Interviewer: The target is a DNA-binding protein from Halomonadaceae, possibly one domain of it: MDDFRKTRLGITNAARLLNVRVTELKDAIHQEKLLRGVAPPLPFQRTGIRQTEMLFNAGDVMDCAEALKRLTAKPQ
The starting binder is an antibody Fv, heavy then light chain, each numbered sequentially: VH: QVQLQQSGAELVKPGASVKLSCKASGYTFTDHNMHWVKQRPGQGLEWIGEILIAIDLINYNQIFEGKATLTVDKSSTTAYLQLSSLTSEDSAVYYCARINNYDTNRDYWGQGTSVTVSS VL: DIVMTQSPSSLTVTAGEKVTMTCKSSQSLFSNRDNKNMLTWYQQIPGQPPKLLIYWASTRDSGVPDRFTGSGSGTDFTLTISSVQAEDLAVYYCQNALYEPITFGVGTKLELK

In silico complex, binder last:
């Protein structure tokens, strides 16, 4: 099975994998909006004093990244 | 069975670089993350980082950014740890490990590679 | 970073004695995704790599003897060895397995008299 999918990623690594700014990703999640036309990954854990620390499944971030790539590539 | 075979001990001079290897066998290399852990003599364990091999994502402990570089060669199923600008603080045993805390209980650790930085 | 605080730093005991060591994390290690406390215990015998002992705070790894018991939740965790044997002489590390970066306690060293 694919262990990487449950690897936890913080917001900075999630944004890096998606090739978006941290603020853009946070805004999409907070405002429940699409991230460049794709549903953003949702955190599985929120922690920290203000509940602003987010943990993501690496698999969910990757799925979003692949969906974003599909939107910018020509369909076959 | 799953094996992680690490390269031999290194004696290196300050300021040099060293590249340690970890040859994996007995499983599908790209299906699992690889971790690297540092242990100074008589000290505890320090997580260097992990590489999510399936997607080529490297997750560093920030205290090792600039010091450590994690890479893999998928064709030879080998993971690498490169340490740059060596100082005496880098003298340690370095472990590669396939760690799974999520679905199953099996960990696999390499035997460790000793790096000694001496002038 | 999650700070893992282990106590005591060392224990010297007689064979057959019950020992207890603690691990405290600076934040809860309870995972909403897994419904588990993501606290791992490792045993390290001198000259060997760490060996997985207990995961999810209380689940023994395959082949780990019943004398090893992990317990606790949230931020407070305990490893108990009900009757220490000679092969248990090691350093025991707890590990945060939830948050980046992965962090370890400094270890509890177990010695026989």
């Amino acid at each position: 099975m694919d262990d990487f999918r449950k690897t936890r990623l913080g917001i900075t690594n999630a944004a890096r994998l998606l090739n978006v700014r941290v603020t853009e990703l946070k805004d999409a999640i907070h405002q429940e909006k699409l991230l460049r036309g794709v549903a953003p990954p949702l955190p599985f854990q929120r922690t920290g004093i203000r509940q602003t620390e987010m943990l993501f499944n690496a698999g969910d971030v990757m799925d979003c990244a692949e969906a974003l790539k599909r939107l910018t590539a020509k369909p076959q | 069975q799953v094996q992680l075979q690490q390269s031999g001990a290194e004696l290196v001079k300050p300021g040099a670089s060293v590249k340690l290897s970890c040859k994996a066998s007995g499983y599908t290399f790209t299906d699992h993350n690889m971790h690297w852990v540092k242990q100074r003599p008589g000290q505890g364990l320090e997580w260097i980082g992990e590489i999510l091999i399936a997607i080529d994502l490297i997750n560093y402990n920030q205290i090792f950014e600039g010091k450590a570089t994690l890479t893999v060669d998928k064709s030879s199923t080998t993971a690498y740890l490169q340490l740059s600008s060596l100082t005496s603080e880098d003298s340690a045993v370095y472990y590669c490990a396939r760690i799974n805390n999520y679905d199953t209980n099996r960990d696999y650790w390499g035997q460790g590679t000793s790096v000694t930085v001496s002038s | 970073d999650i700070v893992m605080t282990q106590s005591p730093s060392s224990l010297t005991v007689t064979a057959g004695e019950k020992v207890t060591m603690t691990c405290k994390s600076s934040q809860s290690l309870f995972s909403n995704r897994d419904n588990k406390n993501m606290l791992t215990w490792y045993q390290q015998i001198p000259g060997q790599p760490p060996k997985l002992l207990i995961y999810w705070a209380s689940t023994r790894d395959s082949g780990v003897p019943d004398r090893f018991t992990g317990s606790g939740s949230g931020t407070d965790f305990t490893l108990t060895i009900s009757s220490v044997q000679a092969e248990d002489l090691a350093v025991y590390y707890c590990q945060n397995a939830l948050y980046e970066p992965i962090t370890f306690g400094v270890g509890t060293k177990l010695e026989l008299k």
Every structure and every outcome we discuss is a model's prediction, and none has been tested in an experiment. The first round makes one substitution, F30L, in light CDR-L1. How does it fare?

Designer: F30L is predicted to be neutral, so the starting design stays the best design so far. Light Phe30 meets target Gln45 through a hydrogen bond from its backbone, and Leu30 keeps that bond. The likely reason for the tie is that the side chain is not what does the work here.

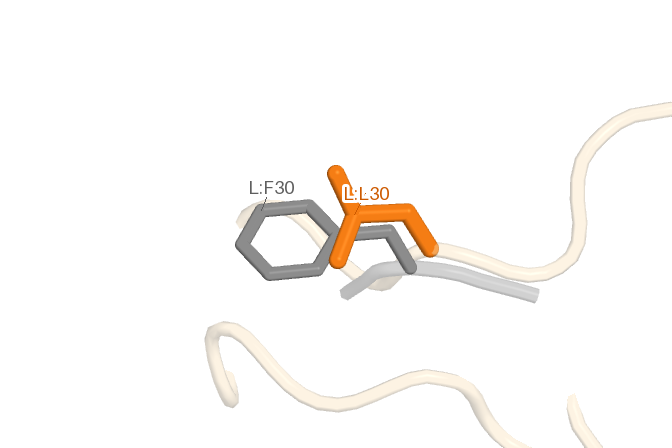
Close-up of light F30L, with the old side chain in gray and the new one in orange; target residues are drawn in blue in these views, but none is close enough to appear here. These views use one predicted model apiece and draw its polar contacts as dashes; the text follows the consensus of the predictions, so the two can differ.

Interviewer: The next round pairs heavy D31K, in CDR-H1, with light I102P, in CDR-L3. What does the calculation say?

Designer: The pair is predicted to bind better, and both substitutions carry forward. Heavy Asp31 shares a backbone-to-backbone hydrogen bond with target Asp3, and Lys31 preserves it. What changes is the charge: an acid beside the target's acidic Asp2 and Asp3 becomes a base, which plausibly suits them. Light Ile102 only grazes target Arg8, and Pro102 loses even that. Since the two arrive together, this round can't say how much either contributes.

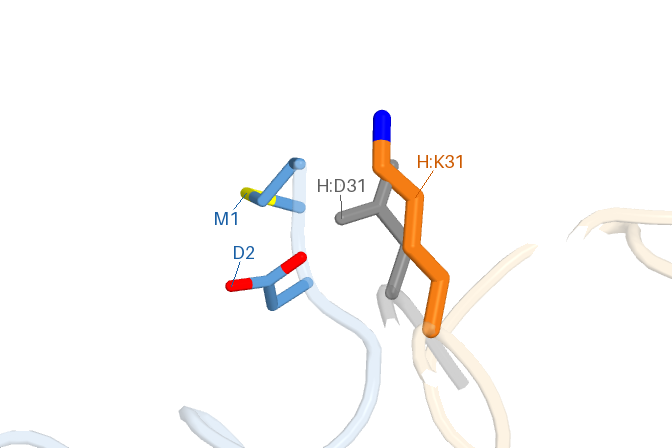
Close-up of heavy D31K beside target Met1 and Asp2.

Interviewer: On that new best, heavy N59H in CDR-H2 is combined with heavy I99Y in CDR-H3. Does the pair help or hurt?

Designer: Neither, by the calculation: binding is expected to stay about the same, and the best design so far is unchanged. Heavy Asn59 lies lightly against target Asn13, while His59 brushes Thr7, Arg8 and Asn13 on the target. Heavy Ile99 and its replacement Tyr99 both make only slight contact with target Asp3. Light contacts are exchanged for light contacts, which fits the result.

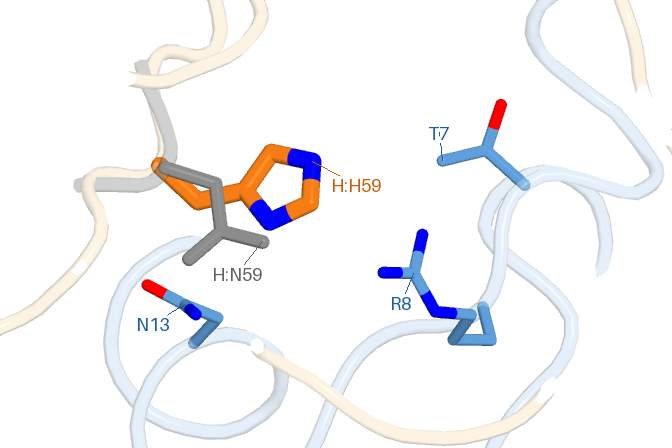
Close-up of heavy N59H near target Thr7, Arg8 and Asn13.

Interviewer: Now a single substitution in CDR-H3, heavy N100E. What is its predicted effect?

Designer: N100E is predicted to diminish binding, and it is dropped. Heavy Asn100 forms a hydrogen bond with target Asp3. Glu100 loses it and sets a second negative charge near that aspartate, so repulsion is a reasonable suspect. The backbone bond between heavy Lys31 and Asp3 also disappears, as does a hydrogen bond from heavy Tyr102 to target Arg8. Heavy Ile55 gains contact with target Leu17, but that evidently doesn't compensate.

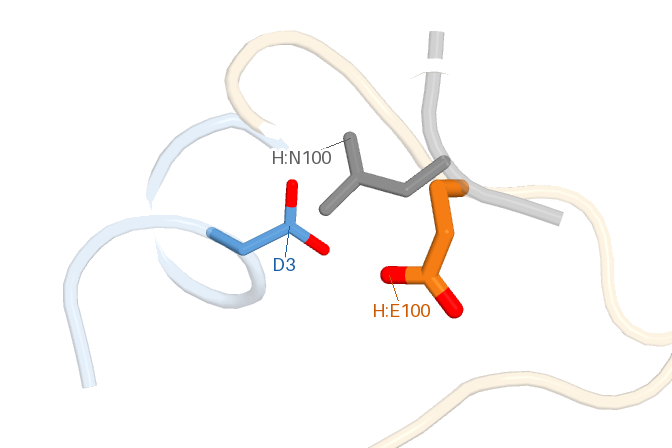
Close-up of heavy N100E facing target Asp3.

Interviewer: Moving to the light chain, R33M replaces a CDR-L1 arginine. How does that come out?

Designer: It is disfavored by the calculation, and Arg33 stays. That arginine does several jobs: its side chain hydrogen-bonds to the backbone of target Lys6 and to target Asn57, and it lies along Lys6 and Phe44. Met33 keeps only the Phe44 contact. Methionine is greasy enough for Phe44 but cannot replace the arginine's hydrogen bonds, which probably explains the loss. A new salt bridge between light Asp34 and target Arg8 doesn't rescue it.

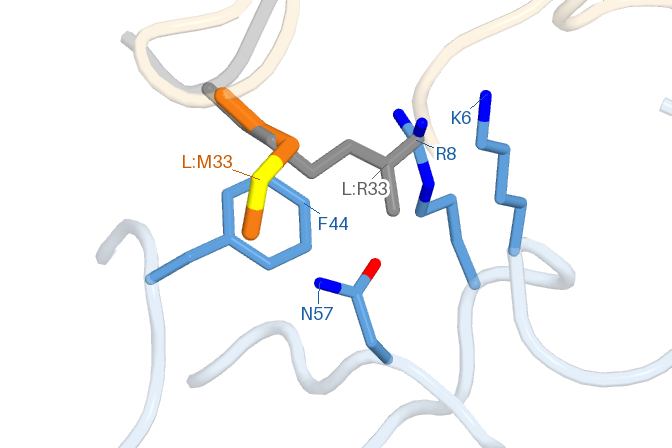
Close-up of light R33M near target Lys6, Arg8, Phe44 and Asn57.

Interviewer: What about E100D in light CDR-L3, which keeps the charge but shortens the side chain?

Designer: E100D is predicted to be neutral, and the best design so far stands. In that design, light Glu100 touches Arg8, Leu9, Gly10 and Asn13 of the target only lightly. The shorter Asp100 still reaches Arg8, again weakly. With so little contact at stake, a small effect is unsurprising.

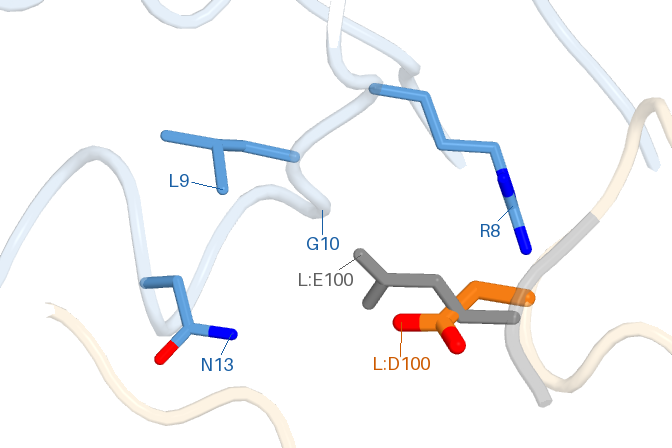
Close-up of light E100D near target Arg8, Leu9, Gly10 and Asn13.

Interviewer: This round returns to heavy position 31 in CDR-H1, with K31Y. What happens?

Designer: Binding is predicted to be far worse, so Lys31 is kept. Tyr31 settles against target Met1, but the backbone hydrogen bond to target Asp3 is gone, and so is the one from heavy Tyr102 to target Arg8. Tyrosine is also neutral, so the positive charge near Asp2 and Asp3 vanishes. This substitution stands alone, which strengthens the case that lysine matters here.

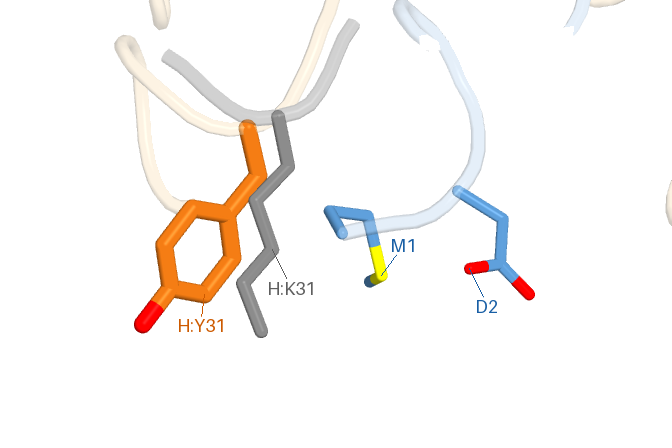
Close-up of heavy K31Y beside target Met1 and Asp2.

Interviewer: Next come two at once: heavy I55V in CDR-H2 and light R33Y in CDR-L1. Better or worse?

Designer: The pair is predicted to bind worse, and neither is adopted. Heavy Val55 still covers target Phe4 and Met62, and also touches Leu17. Light Tyr33 lies against target Phe44 and Asn57 but makes none of the arginine's hydrogen bonds. The lost arginine may well be the larger problem, as R33M also hurts, though this round cannot separate the two.

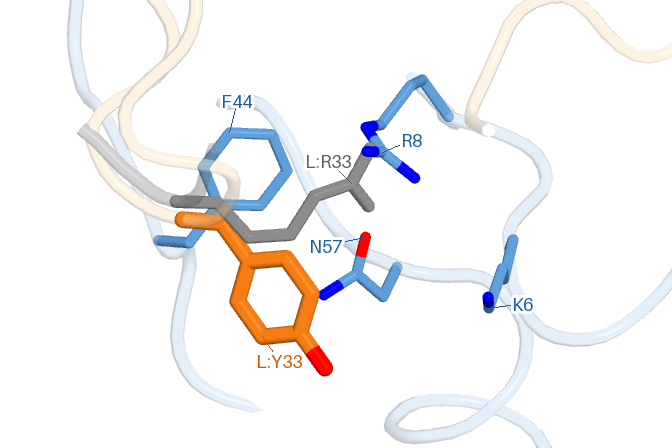
Close-up of light R33Y near target Lys6, Arg8, Phe44 and Asn57.

Interviewer: Heavy I99R places a positive charge in CDR-H3. Is it expected to help?

Designer: No, it is expected to hurt, and Ile99 remains. On paper an arginine could suit target Asp3, which Ile99 lightly touches. In the model, though, Arg99 has no lasting contact with the target, and neighboring heavy Asn100 loses its hydrogen bond to Asp3. That lost bond is the likeliest explanation: opposite charge is useful only where it actually meets its partner.

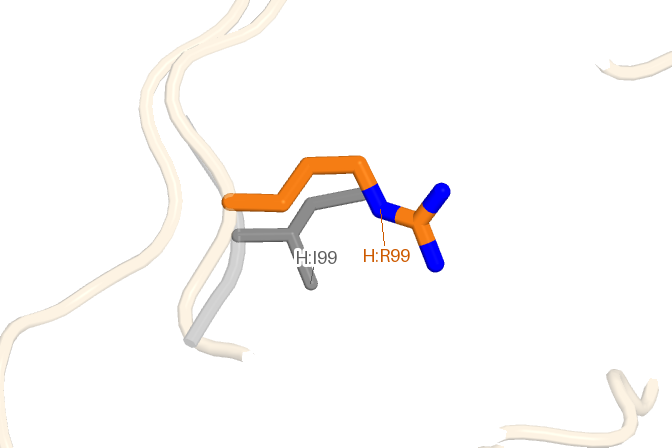
Close-up of heavy I99R, with no target residue close enough to be drawn.

Interviewer: Two light-chain substitutions follow, N32R in CDR-L1 and Y99E in CDR-L3. What is the verdict?

Designer: The combination is predicted to be deleterious, so both are rejected. Light Arg32 retains what Asn32 has, a backbone hydrogen bond to target Gln45 and contact with that residue. Light Tyr99 hydrogen-bonds to Gln45 and lies against target Thr47 and Leu55. Glu99 bonds to Thr47 instead and keeps only Leu55 as a packing partner. Losing the aromatic ring is a plausible cause, but N32R isn't excluded.

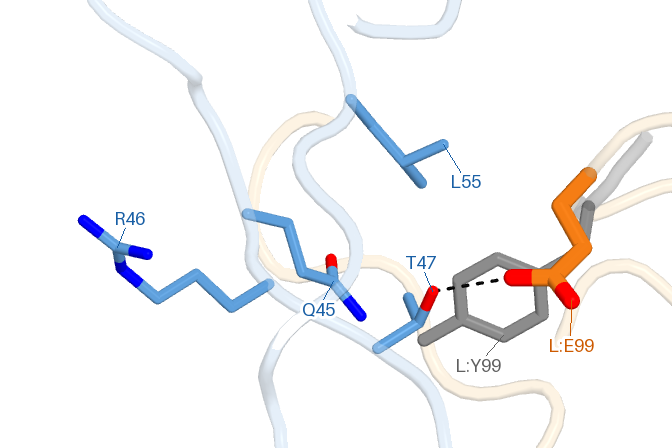
Close-up of light Y99E near target Gln45, Arg46, Thr47 and Leu55.

Interviewer: Heavy I55F puts a larger side chain into CDR-H2. Does the extra size pay?

Designer: The calculation disfavors it, and Ile55 stays. Phe55 holds on to target Phe4 and Met62 and adds Ala58. Yet heavy Leu52 no longer rests on Phe4, and heavy Lys31 loses its backbone bond to target Asp3. A bulkier ring probably disturbs its neighbors more than its own new contact is worth.

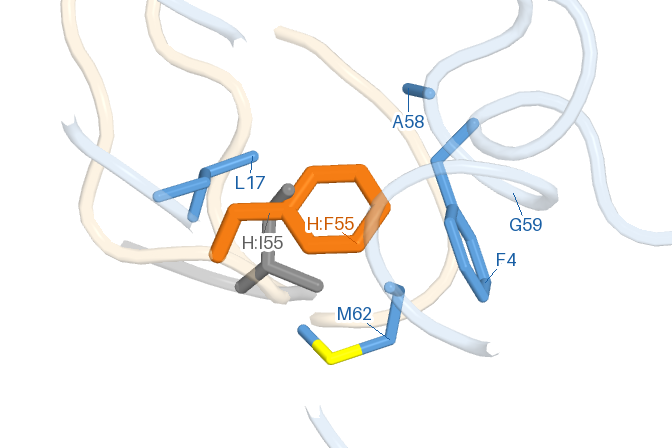
Close-up of heavy I55F near target Phe4, Leu17, Ala58, Gly59 and Met62.

Interviewer: In light CDR-L3, P101K exchanges a proline for a lysine. What is predicted?

Designer: P101K is predicted to boost binding, and it joins the best design so far. The contacts don't really explain why. Neither Pro101 nor Lys101 holds on to the target. Elsewhere, heavy Ile55 picks up target Leu17, while light Tyr99 gives up its hydrogen bond to target Gln45. I would accept the prediction and leave the mechanism open.

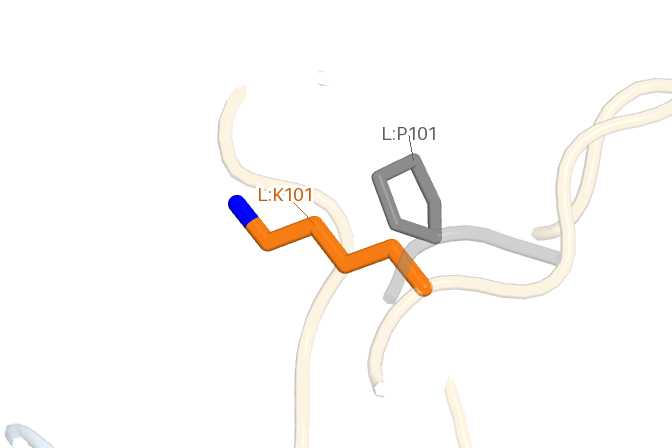
Close-up of light P101K, with no target residue close enough to be drawn.

Interviewer: With Lys101 in place, heavy N33W goes into CDR-H1. What does it do?

Designer: N33W is favored by the calculation and becomes part of the best design so far. Heavy Asn33 hydrogen-bonds to target Thr7; Trp33 also does so, and lies against Thr7 as well. The broad aromatic surface is a sensible reason for the gain. Around it, heavy Lys31 now rests on target Phe4, heavy Asn59 bonds to target Arg16, and the backbone of heavy Asn101 bonds to target Arg8. There is a cost: Lys31 and heavy Asn100 both lose hydrogen bonds to target Asp3.

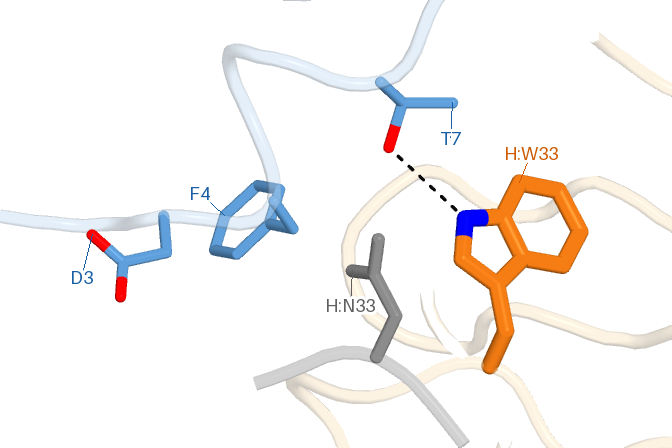
Close-up of heavy N33W near target Asp3, Phe4 and Thr7.

Interviewer: The next round joins heavy L57V, in CDR-H2, to light R33E, in CDR-L1. How does it fare?

Designer: Much worse, according to the prediction, and both are discarded. Heavy Leu57 covers Leu9, Asn13 and Leu17 of the target, whereas the smaller Val57 reaches only Asn13. Light Glu33 keeps the hydrogen bond to target Asn57 and the contact with Phe44, but loses the bond to the Lys6 backbone. Arg33 sits near target Arg8, a like charge, yet swapping in an acid brings no predicted gain. Lost reach at both positions is a fair inference; their shares are unknown.

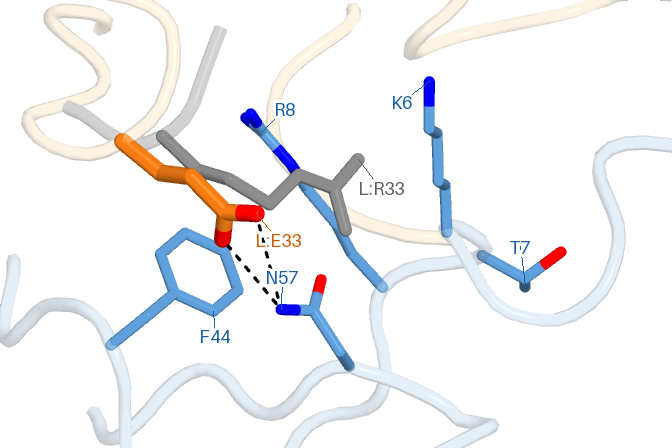
Close-up of light R33E near target Lys6, Thr7, Arg8, Phe44 and Asn57.

Interviewer: Light R33G and light A97P come together, in CDR-L1 and CDR-L3. What is the predicted result?

Designer: A large loss of binding is predicted, so Arg33 and Ala97 stay. Gly33 has no side chain and makes no lasting contact with the target. Light Ala97 bonds to target Arg8 through its backbone, and Pro97 loses that bond. Each change removes a real contact, so both may contribute, but they are not tested apart.

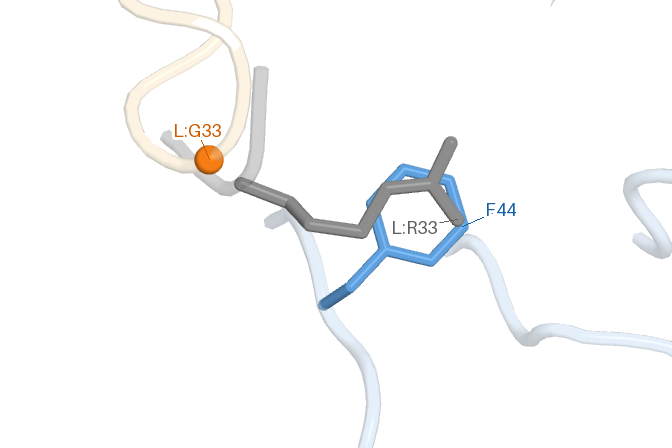
Close-up of light R33G near target Phe44, with the old binder laid onto the new pose.

Interviewer: Another light-chain pair: M38D in CDR-L1 and A97Q in CDR-L3. Does an acid facing Arg8 help?

Designer: Not in this pairing, which is predicted to bind far worse and is not kept. Light Met38 lies against target Arg8, and Asp38 does form a salt bridge with it. But light Gln97 only grazes Arg8, without Ala97's backbone hydrogen bond. Light Gln27 also leaves target Gly48, and light Tyr99 leaves Glu53. Perhaps the new charge pair can't repay those losses, though the two substitutions remain entangled.

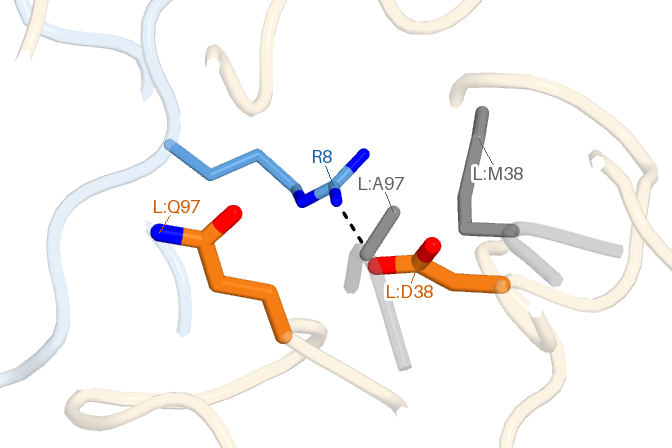
Close-up of light M38D and A97Q near target Arg8.

Interviewer: So which design ends up on top?

Designer: The one reached with N33W. It carries heavy D31K and N33W plus light P101K and I102P, and is predicted to bind far better than the start. The model is confident in this interface, where heavy Lys31 now forms a salt bridge with target Asp2.
Its sequences, heavy then light: VH: QVQLQQSGAELVKPGASVKLSCKASGYTFTKHWMHWVKQRPGQGLEWIGEILIAIDLINYNQIFEGKATLTVDKSSTTAYLQLSSLTSEDSAVYYCARINNYDTNRDYWGQGTSVTVSS VL: DIVMTQSPSSLTVTAGEKVTMTCKSSQSLFSNRDNKNMLTWYQQIPGQPPKLLIYWASTRDSGVPDRFTGSGSGTDFTLTISSVQAEDLAVYYCQNALYEKPTFGVGTKLELK

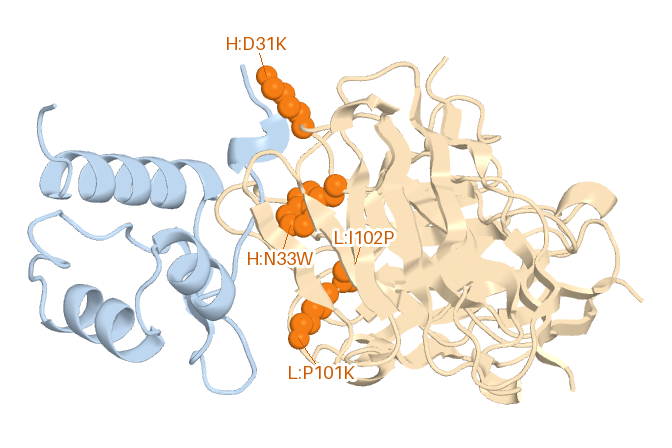
The whole final complex, with the target in pale blue, the binder in pale orange and the side chains that differ from the start as orange spheres.

Interviewer: What, then, does this target want from a binder?

Designer: The predictions favor a positive charge at heavy 31, facing the target's acidic start. Lysine arrives there alongside I102P, but replacing it with tyrosine alone is costly. Near target Asp3, avoid an acid at heavy 100. At heavy 99, tyrosine is tolerated in a paired round, while arginine hurts.

Heavy 33 favors a large aromatic that can still hydrogen-bond to target Thr7; tryptophan does both. Heavy 55 and 57 call for greasy, well-fitted side chains over target Phe4, Leu9, Leu17 and Met62. At 55, isoleucine beats phenylalanine; valine loses only in company with R33Y. At 57, leucine looks preferable to valine, again from a paired round.

On the light chain, keep Arg33. Methionine alone hurts, and tyrosine, glutamate and glycine all appear in losing pairs. What suits the spot seems to be a long side chain that hydrogen-bonds to the Lys6 backbone and Asn57 while covering Phe44. Ala97, with its backbone bond to target Arg8, and the aromatic Tyr99 also look worth keeping, with the doubt that paired rounds leave.

Light 30 and light 100 tolerate close substitutes. Lysine at light 101 is favored for reasons the contacts don't show, and proline at light 102 is never judged alone. Above all, a new charge or a bigger side chain is not enough: the predictions favor it only when the surrounding contacts survive.